# Reshaping a minibinder against 6-carboxy-5,6,7,8-tetrahydropterin synthase

The target is 6-carboxy-5,6,7,8-tetrahydropterin synthase from Planctomycetota: MIIRKEYKFYAAHRNETLQDKCSNIHGHRYGLRIHFEVEREGDISTLFGDFDDKIEPYLKSNFDHGMLINCNDPLYQTLLDHTKRTGEHFRLKVFDGPTSVENLAWIMFSEITEMGFRLDRLEVQETDTSTLIYTREDWVRDNRHFAKSSGETSNDEKETSETPSNKTV

The starting design is an 83-residue minibinder: MNLENFTVDDFIRIAERAAKEMGYDYETGERNGIVNVILIDPETDEVVDVLPFSIKRASAERALASFRNTPELLEIFEEEAGE

Backbone model:
């Protein structure tokens, strides 16, 4: 069975590498639709409130009324330096790359899965007309890609290795 | 195992042991402060599961949540914790 839950949050971000409007700090009202895989455990399997009890605090403390920021964006260090000088804290969600909707989806898929949920997919709506559908298959493919980039072996081992990679982080 | 000081290395070690006992291959990656242990069917090269774990929020409770849907992982976790 699939239970779909809808959430929203407001966040600012920028794409510091672009030379257009997206290089300025700007905001979105993000729509988030989470498709939870659930098993039937009897006549009442899951209460919809049980998802909200974990997801709503997660969004509020990490994303809502905050800023998505690439750790490589020079603005990130400027905001950290401001905090050091003044004691003022910002809600910053830090990315290891561009604050794209694809990267946002991967992060949320991973962090929500870590809570103990099994997800079918996420739908991340950045604008009224633009929604990314990020499936479990996309998440699996991305994780395998990221693992290969971290633990690559030499090219001379590619054709002879049918065994699993034992290289880890 | 020390549950009060549960680490990413403990998480990886448990997941790798479970992969070996279940007969899976494994790959490990890290991105955005999240470690993913990827379980792979050696016969098909297909991903069986992906187990995420946040480095900065490492705890036995978060590891248990990540393992929740895999009984073999829970059994190994419980053995190492000494029940």
């Amino acid at each position: 069975m699939i239970i779909r839950k809808e959430y929203k949050f407001y966040a600012a971000h920028r794409n510091e590498t672009l030379q257009d409007k997206c290089s300025n700090i700007h905001g979105h009202r993000y729509g988030l639709r989470i498709h939870f895989e659930v098993e039937r455990e009897g006549d009442i399997s899951t209460l919809f409130g049980d998802f909200d009890d974990k997801i709503e605090p997660y969004l509020k403390s990490n994303f809502d009324h905050g800023m998505l920021i690439n750790c490589n964006d020079p603005l990130y260090q400027t905001l950290l330096d401001h905090t050091k000088r003044t004691g003022e804290h910002f809600r910053l969600k830090v990315f290891d790359g561009p604050t794209s909707v694809e990267n946002l989806a991967w992060i949320m898929f991973s962090e929500i899965t870590e809570m103990g949920f099994r997800l079918d997919r996420l739908e991340v709506q950045e604008t009224d007309t633009s929604t990314l559908i990020y499936t479990r298959e996309d998440w699996v493919r991305d994780n395998r890609h990221f693992a290969k980039s971290s633990g690559e072996t030499s090219n001379d081992e590619k054709e002879t290795s049918e065994t699993p990679s034992n290289k880890t982080v | 195992m020390n549950l009060e000081n549960f680490t990413v290395d403990d998480f990886i070690r448990i997941a790798e042991r479970a992969a070996k006992e279940m007969g899976y291959d494994y790959e490990t990656g890290e991105r955005n402060g999240i470690v993913n242990v990827i379980l792979i069917d050696p016969e098909t090269d297909e991903v069986v599961d992906v187990l995420p774990f946040s480095i900065k929020r490492a705890s036995a409770e978060r590891a248990l949540a990540s393992f929740r849907n895999t009984p073999e992982l829970l059994e190994i976790f419980e053995e190492e914790a000494g029940e």

The binder lays three strands against two helical stretches of the target, one carrying W106, S110, E111 and E114, the other R136, W139, N143 and R144. A binder loop reaches toward target F95 and D96. All structures here are predicted, and every binding outcome is computed from them rather than measured.

## E27I, G33A and R62E

Predicted affinity decreases. In the binder's first strand, I27 touches target A147 but gives up the salt bridge E27 makes with R144. Binder E62 brings a negative charge near target E114, while A33, like the glycine, only grazes D96. Binder S54 also loses a hydrogen bond to E114, and R57 its salt bridge with E111. Poorer charge pairing is a plausible cause.

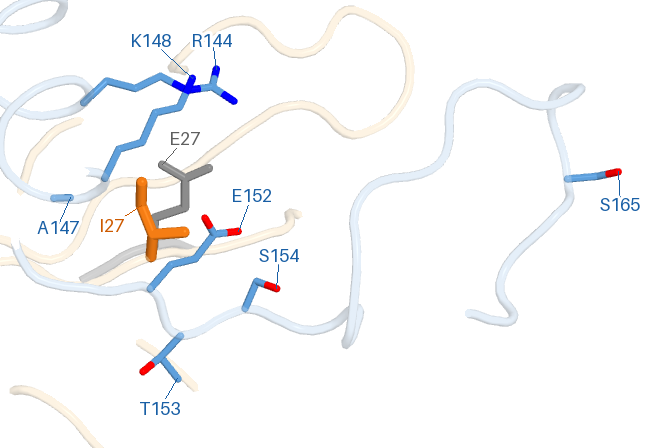
E27I near target R144 and A147, with the old side chain gray, the new one orange and target residues blue. In every panel, a dashed line is a polar contact in that particular model; the text goes by what most predictions agree on, which may be fewer bonds.

## P52L

Predicted affinity is essentially unchanged, so the starting design stays. Binder P52, in the third strand, nestles against target S110, T113, E114 and W139. Leucine keeps all but E114, and small gains and losses nearby may cancel. This pocket apparently accepts another nonpolar side chain.

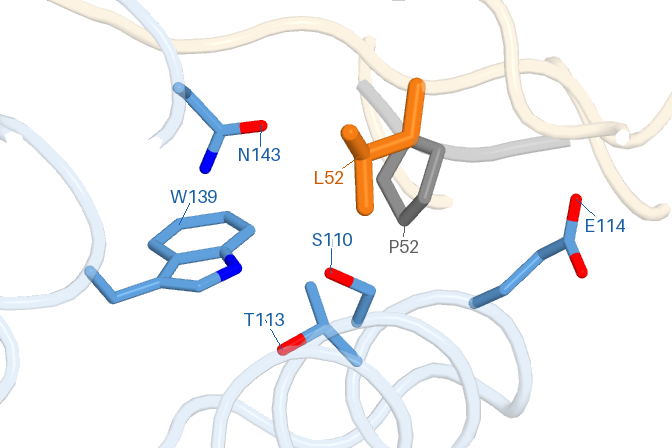
P52L with target S110, T113, E114 and W139.

## N32L, I40T and R68D

This variant lowers predicted affinity. Binder loop residue N32 hydrogen-bonds to the backbone of target V94 and D96; leucine touches more residues but loses those bonds. In the second strand, T40 retreats from target R144, and in the second helix, D68 removes a positive charge near target K54. The lost hydrogen bonds may outweigh the added packing, though no swap is tested alone.

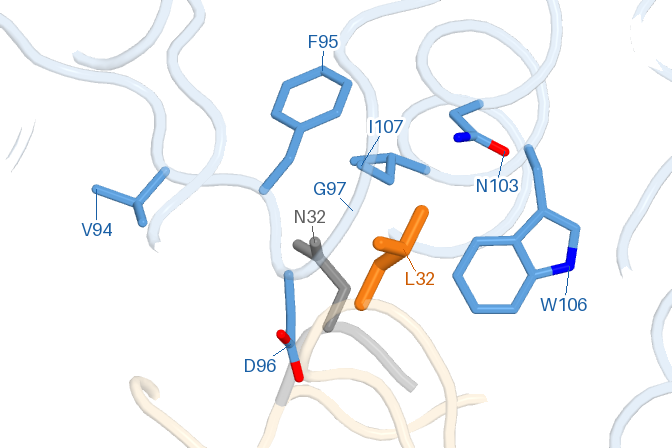
N32L with target V94, F95, D96, W106 and I107.

## P52R

Predicted affinity decreases sharply, and the binder can no longer be placed reliably. With no new contacts to inspect, we can only infer that the pocket beside target W139, which tolerates leucine, cannot house a long, charged side chain.

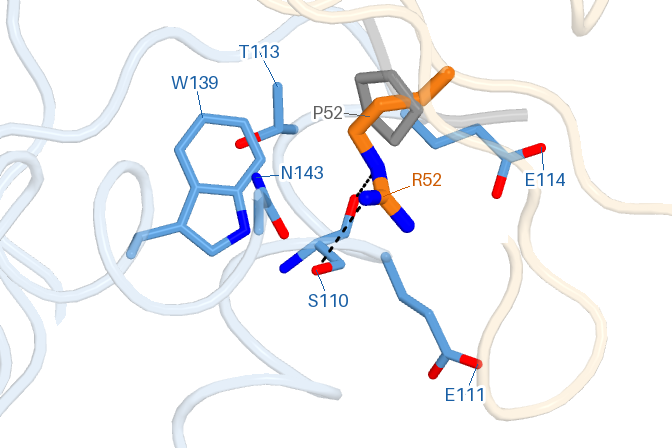
P52R with target S110, T113, E114 and W139.

## A65V, R68Y and N69F

A large decrease in predicted affinity follows. These swaps lie in and just after the binder's second helix. V65 presses against target G116, F69 only brushes it, and Y68 finds no lasting partner. Elsewhere, binder I34 loses target W106, P52 loses S110, and S54 loses a hydrogen bond to E114. Extra bulk at the edge may be disturbing the center.

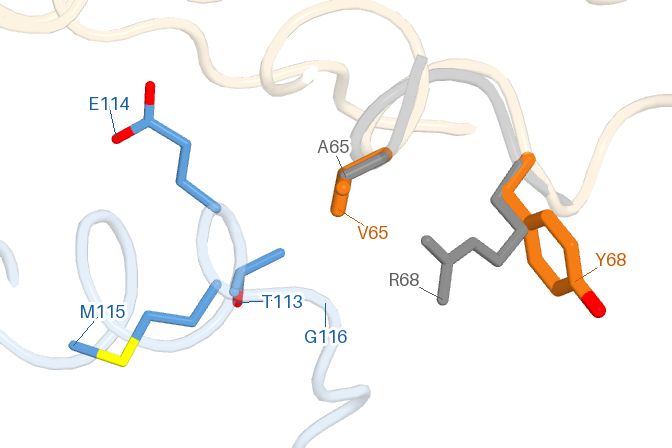
A65V and R68Y near target E114, M115 and G116, with the old binder laid onto the new pose.

## T28H, I38Q and D45W

Predicted affinity decreases. Binder W45 keeps a backbone hydrogen bond to target R144 but cannot form the aspartate's salt bridge. Q38 trades packing against N143 and R144 for a hydrogen bond to the N143 backbone, and H28 loses a faint contact with A147. The binder shifts, and its E27 salt bridge and I40 packing with R144 disappear too. Stripping that arginine of partners is the likely cost.

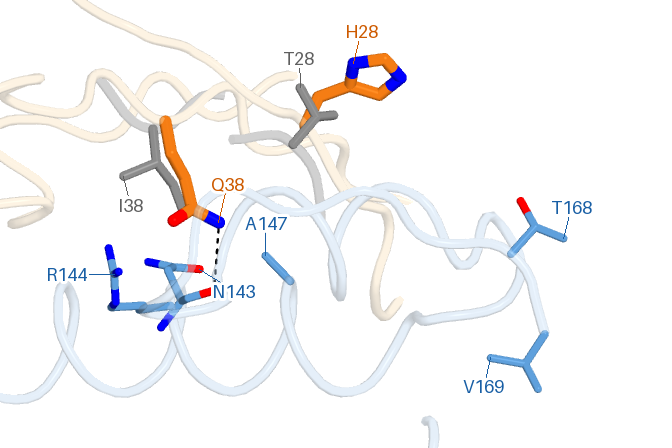
I38Q and T28H with target N143, R144 and A147.

## E30M, I34Y and A65F

Here predicted affinity decreases steeply, leaving no trustworthy model of the complex. Binder I34 normally fits against target W106, S110 and E111, whereas E30 and A65 make only glancing contacts. Aromatic rings at 34 or 65 may be too large, but their effects cannot be separated.

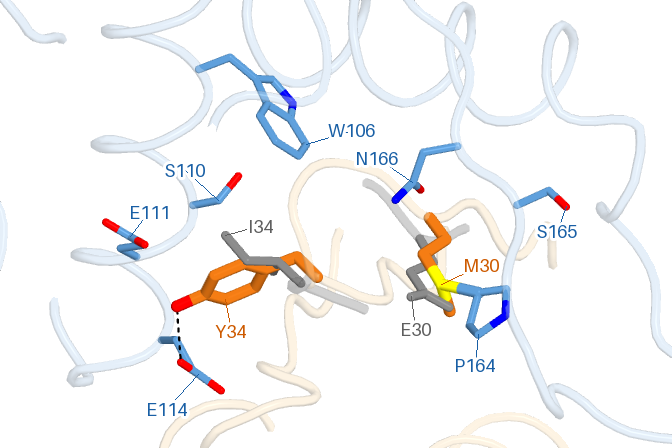
I34Y and E30M with target W106, S110, E111 and E114.

## D25E, N32K and S54D

The result is a large drop in predicted affinity, with the binding position uncertain. Binder D25 has no regular contact to lose. K32 replaces the amide that bonds to the target backbone, and D54 puts an acid where serine bonds to target E114, inviting repulsion. Either could be responsible.

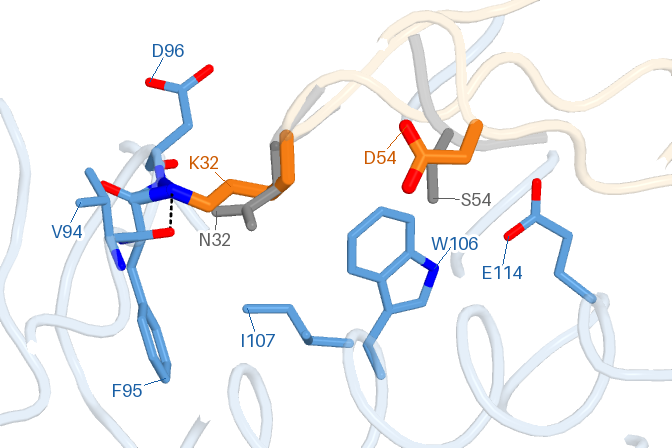
N32K and S54D with target V94, D96 and E114.

## E30P

Predicted affinity decreases. Binder E30 only skims target S150, proline makes no persistent contact, and binder R62 even gains a salt bridge with E114. The contacts do not explain the result; proline, lacking a backbone NH, may distort the first strand.

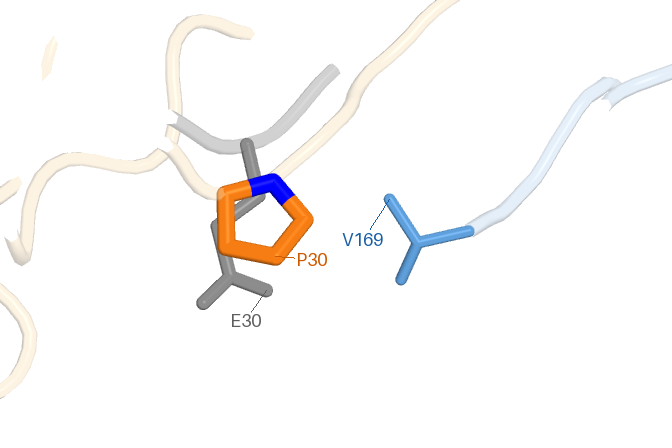
E30P with target V169.

## R31M, N32V and S54M

Predicted affinity falls markedly, and no dependable binding arrangement emerges. Binder R31 normally lies against target W106 and F146, while N32 and S54 supply side-chain hydrogen bonds. The nonpolar replacements cannot make such bonds, which may contribute.

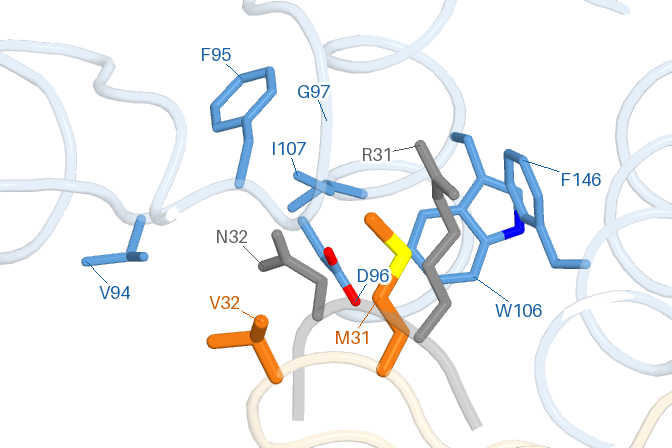
N32V and R31M with target D96, W106 and F146.

## V47W, P52N and R62P

This combination also brings a steep decrease in predicted affinity and cannot be positioned with confidence. It enlarges binder V47, which rests against target V140, puts a polar amide in the pocket beside W139, and introduces proline into a helix. Each is a plausible liability.

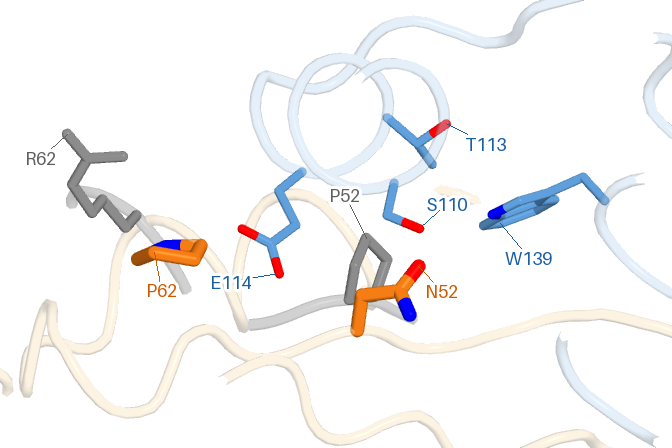
P52N and R62P with target S110, T113, E114 and W139.

## D49E

Predicted affinity increases, making this the best design so far. In the binder's third strand, D49 forms a salt bridge with target R136. Glutamate keeps it and adds another with R118. One extra methylene apparently lets the same charge reach both arginines.

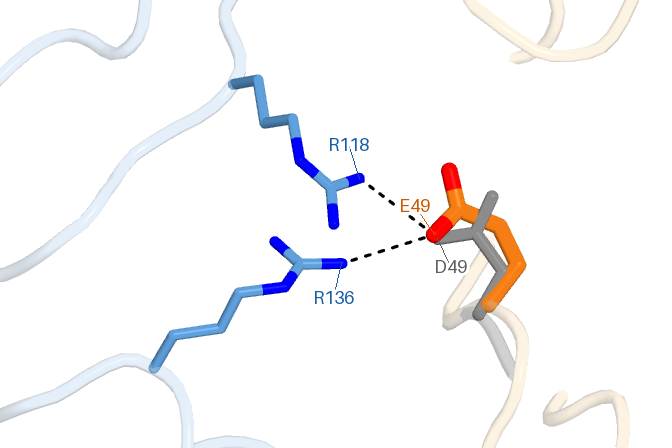
D49E with target R118 and R136.

## R31H, N36S and I40V

Added to D49E, these swaps increase predicted affinity and are carried forward. Binder H31 preserves the packing against target W106 and F146, S36 keeps a hydrogen bond to N143, and V40 loosens contact with R144. Elsewhere, the backbones of binder E30 and S66 gain hydrogen bonds to target S150 and E114, respectively, while N32 loses two of its own. Smaller side chains may let the binder settle closer, but none earns individual credit.

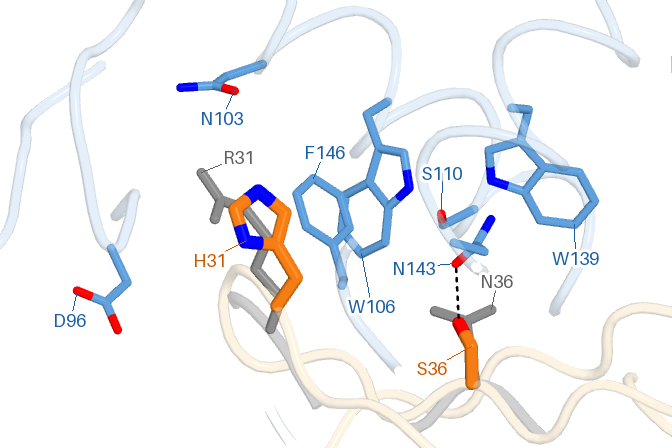
R31H and N36S with target W106, N143 and F146.

## S54R

Relative to the best design so far, predicted affinity decreases. Arginine keeps the backbone hydrogen bond to target E114 and gains a salt bridge with E111, but loses serine's side-chain bond and approaches the positively charged target K93. Repulsion or crowding may outweigh the new pairing. Serine stays.

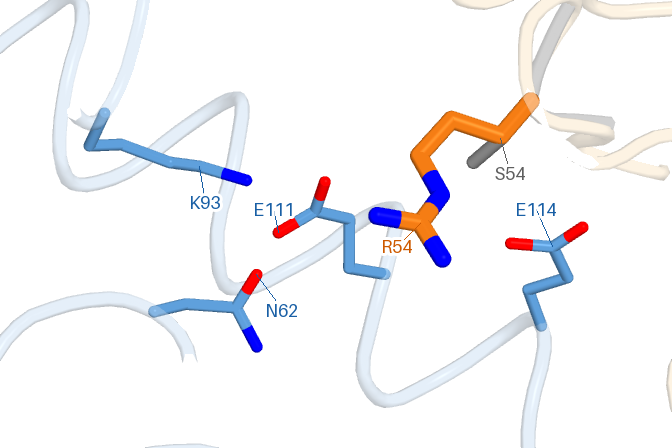
S54R with target K93, E111 and E114.

## Y24L, T28V and F53L

Predicted affinity increases, and these swaps join the best design so far. In the third strand, binder L53 packs against target E114, which phenylalanine only grazes, although binder S66 loses its packing there. L24 remains without a stable contact, and V28 just brushes A147. A better fit at 53 is a reasonable but unisolated explanation.

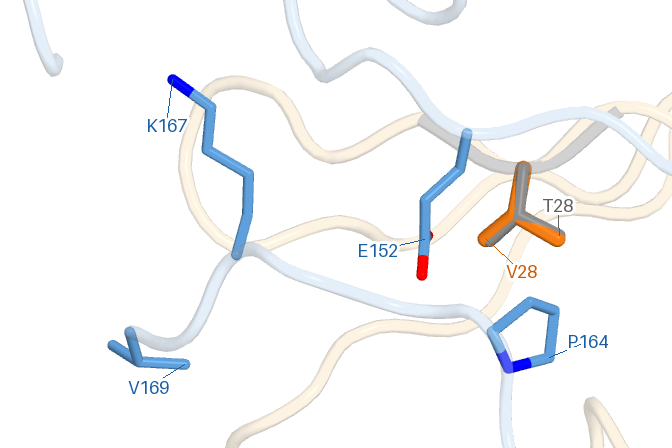
T28V with target E152, P164, K167 and V169.

## I38L, S54T and S66A

Predicted affinity holds about level, and the swaps are not kept. Binder L38 meets target N143 and R144 as isoleucine does. T54 restores a side-chain hydrogen bond to E114 that serine no longer makes in the best design so far, and A66 bonds to the E114 backbone. The binder shifts a little or simply exchanges equivalent interactions in its new pose; either way, the added bonds bring no net gain.

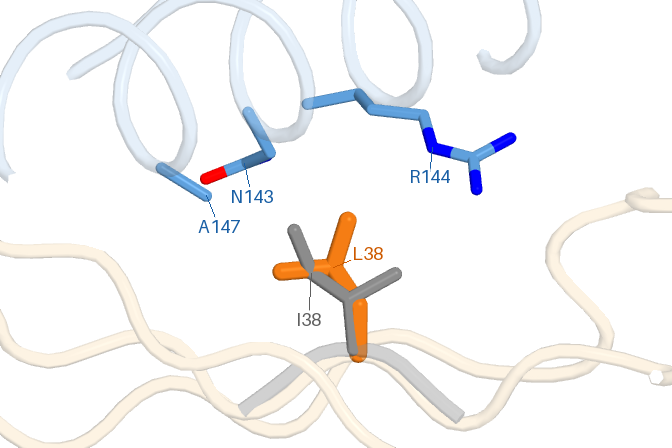
I38L with target N143, R144 and A147.

## What the target wants

The best design overall carries Y24L, T28V, R31H, N36S, I40V, D49E and F53L. Its modelled interface is confident, and its predicted affinity is far higher than at the start.

Its sequence is: MNLENFTVDDFIRIAERAAKEMGLDYEVGEHNGIVSVILVDPETDEVVEVLPLSIKRASAERALASFRNTPELLEIFEEEAGE

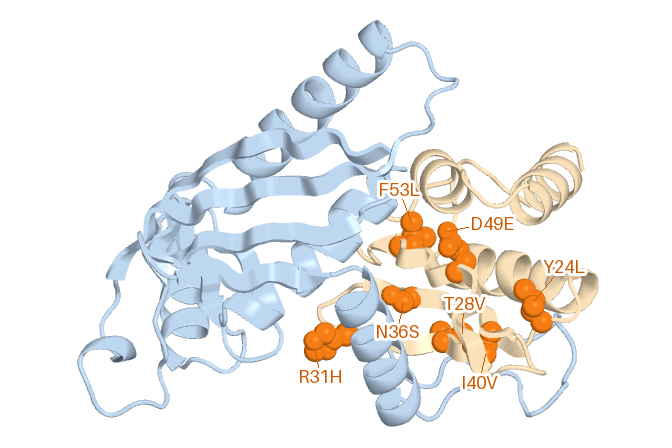
The final complex, with the target pale blue, the binder pale orange and the changed side chains as orange spheres.

The predictions favor acids facing the target's arginines: binder E27 and D45 for R144, and especially the longer E49 for R118 and R136. Binder R57 and R62 answer target E111 and E114 with positive charge.

Between these pairs, they favor modest nonpolar side chains: I34 against target W106, isoleucine or leucine at 38 and valines at 40 and 47 around R144, V50 and proline or leucine at 52 beside W139, and L53 against E114. Binder H31 suits the aromatic pair W106 and F146. Compact polar residues fit at 32 (asparagine), 36 (serine) and 54 (serine or threonine), facing target D96, N143 and E114.

The clearest things to avoid are arginine at 52 or 54 and proline at 30, each of which lowers predicted affinity alone. Replacing N32, removing the acids around R144 and adding bulk at 34 or 65 also look unfavorable, although that evidence comes only from combined swaps.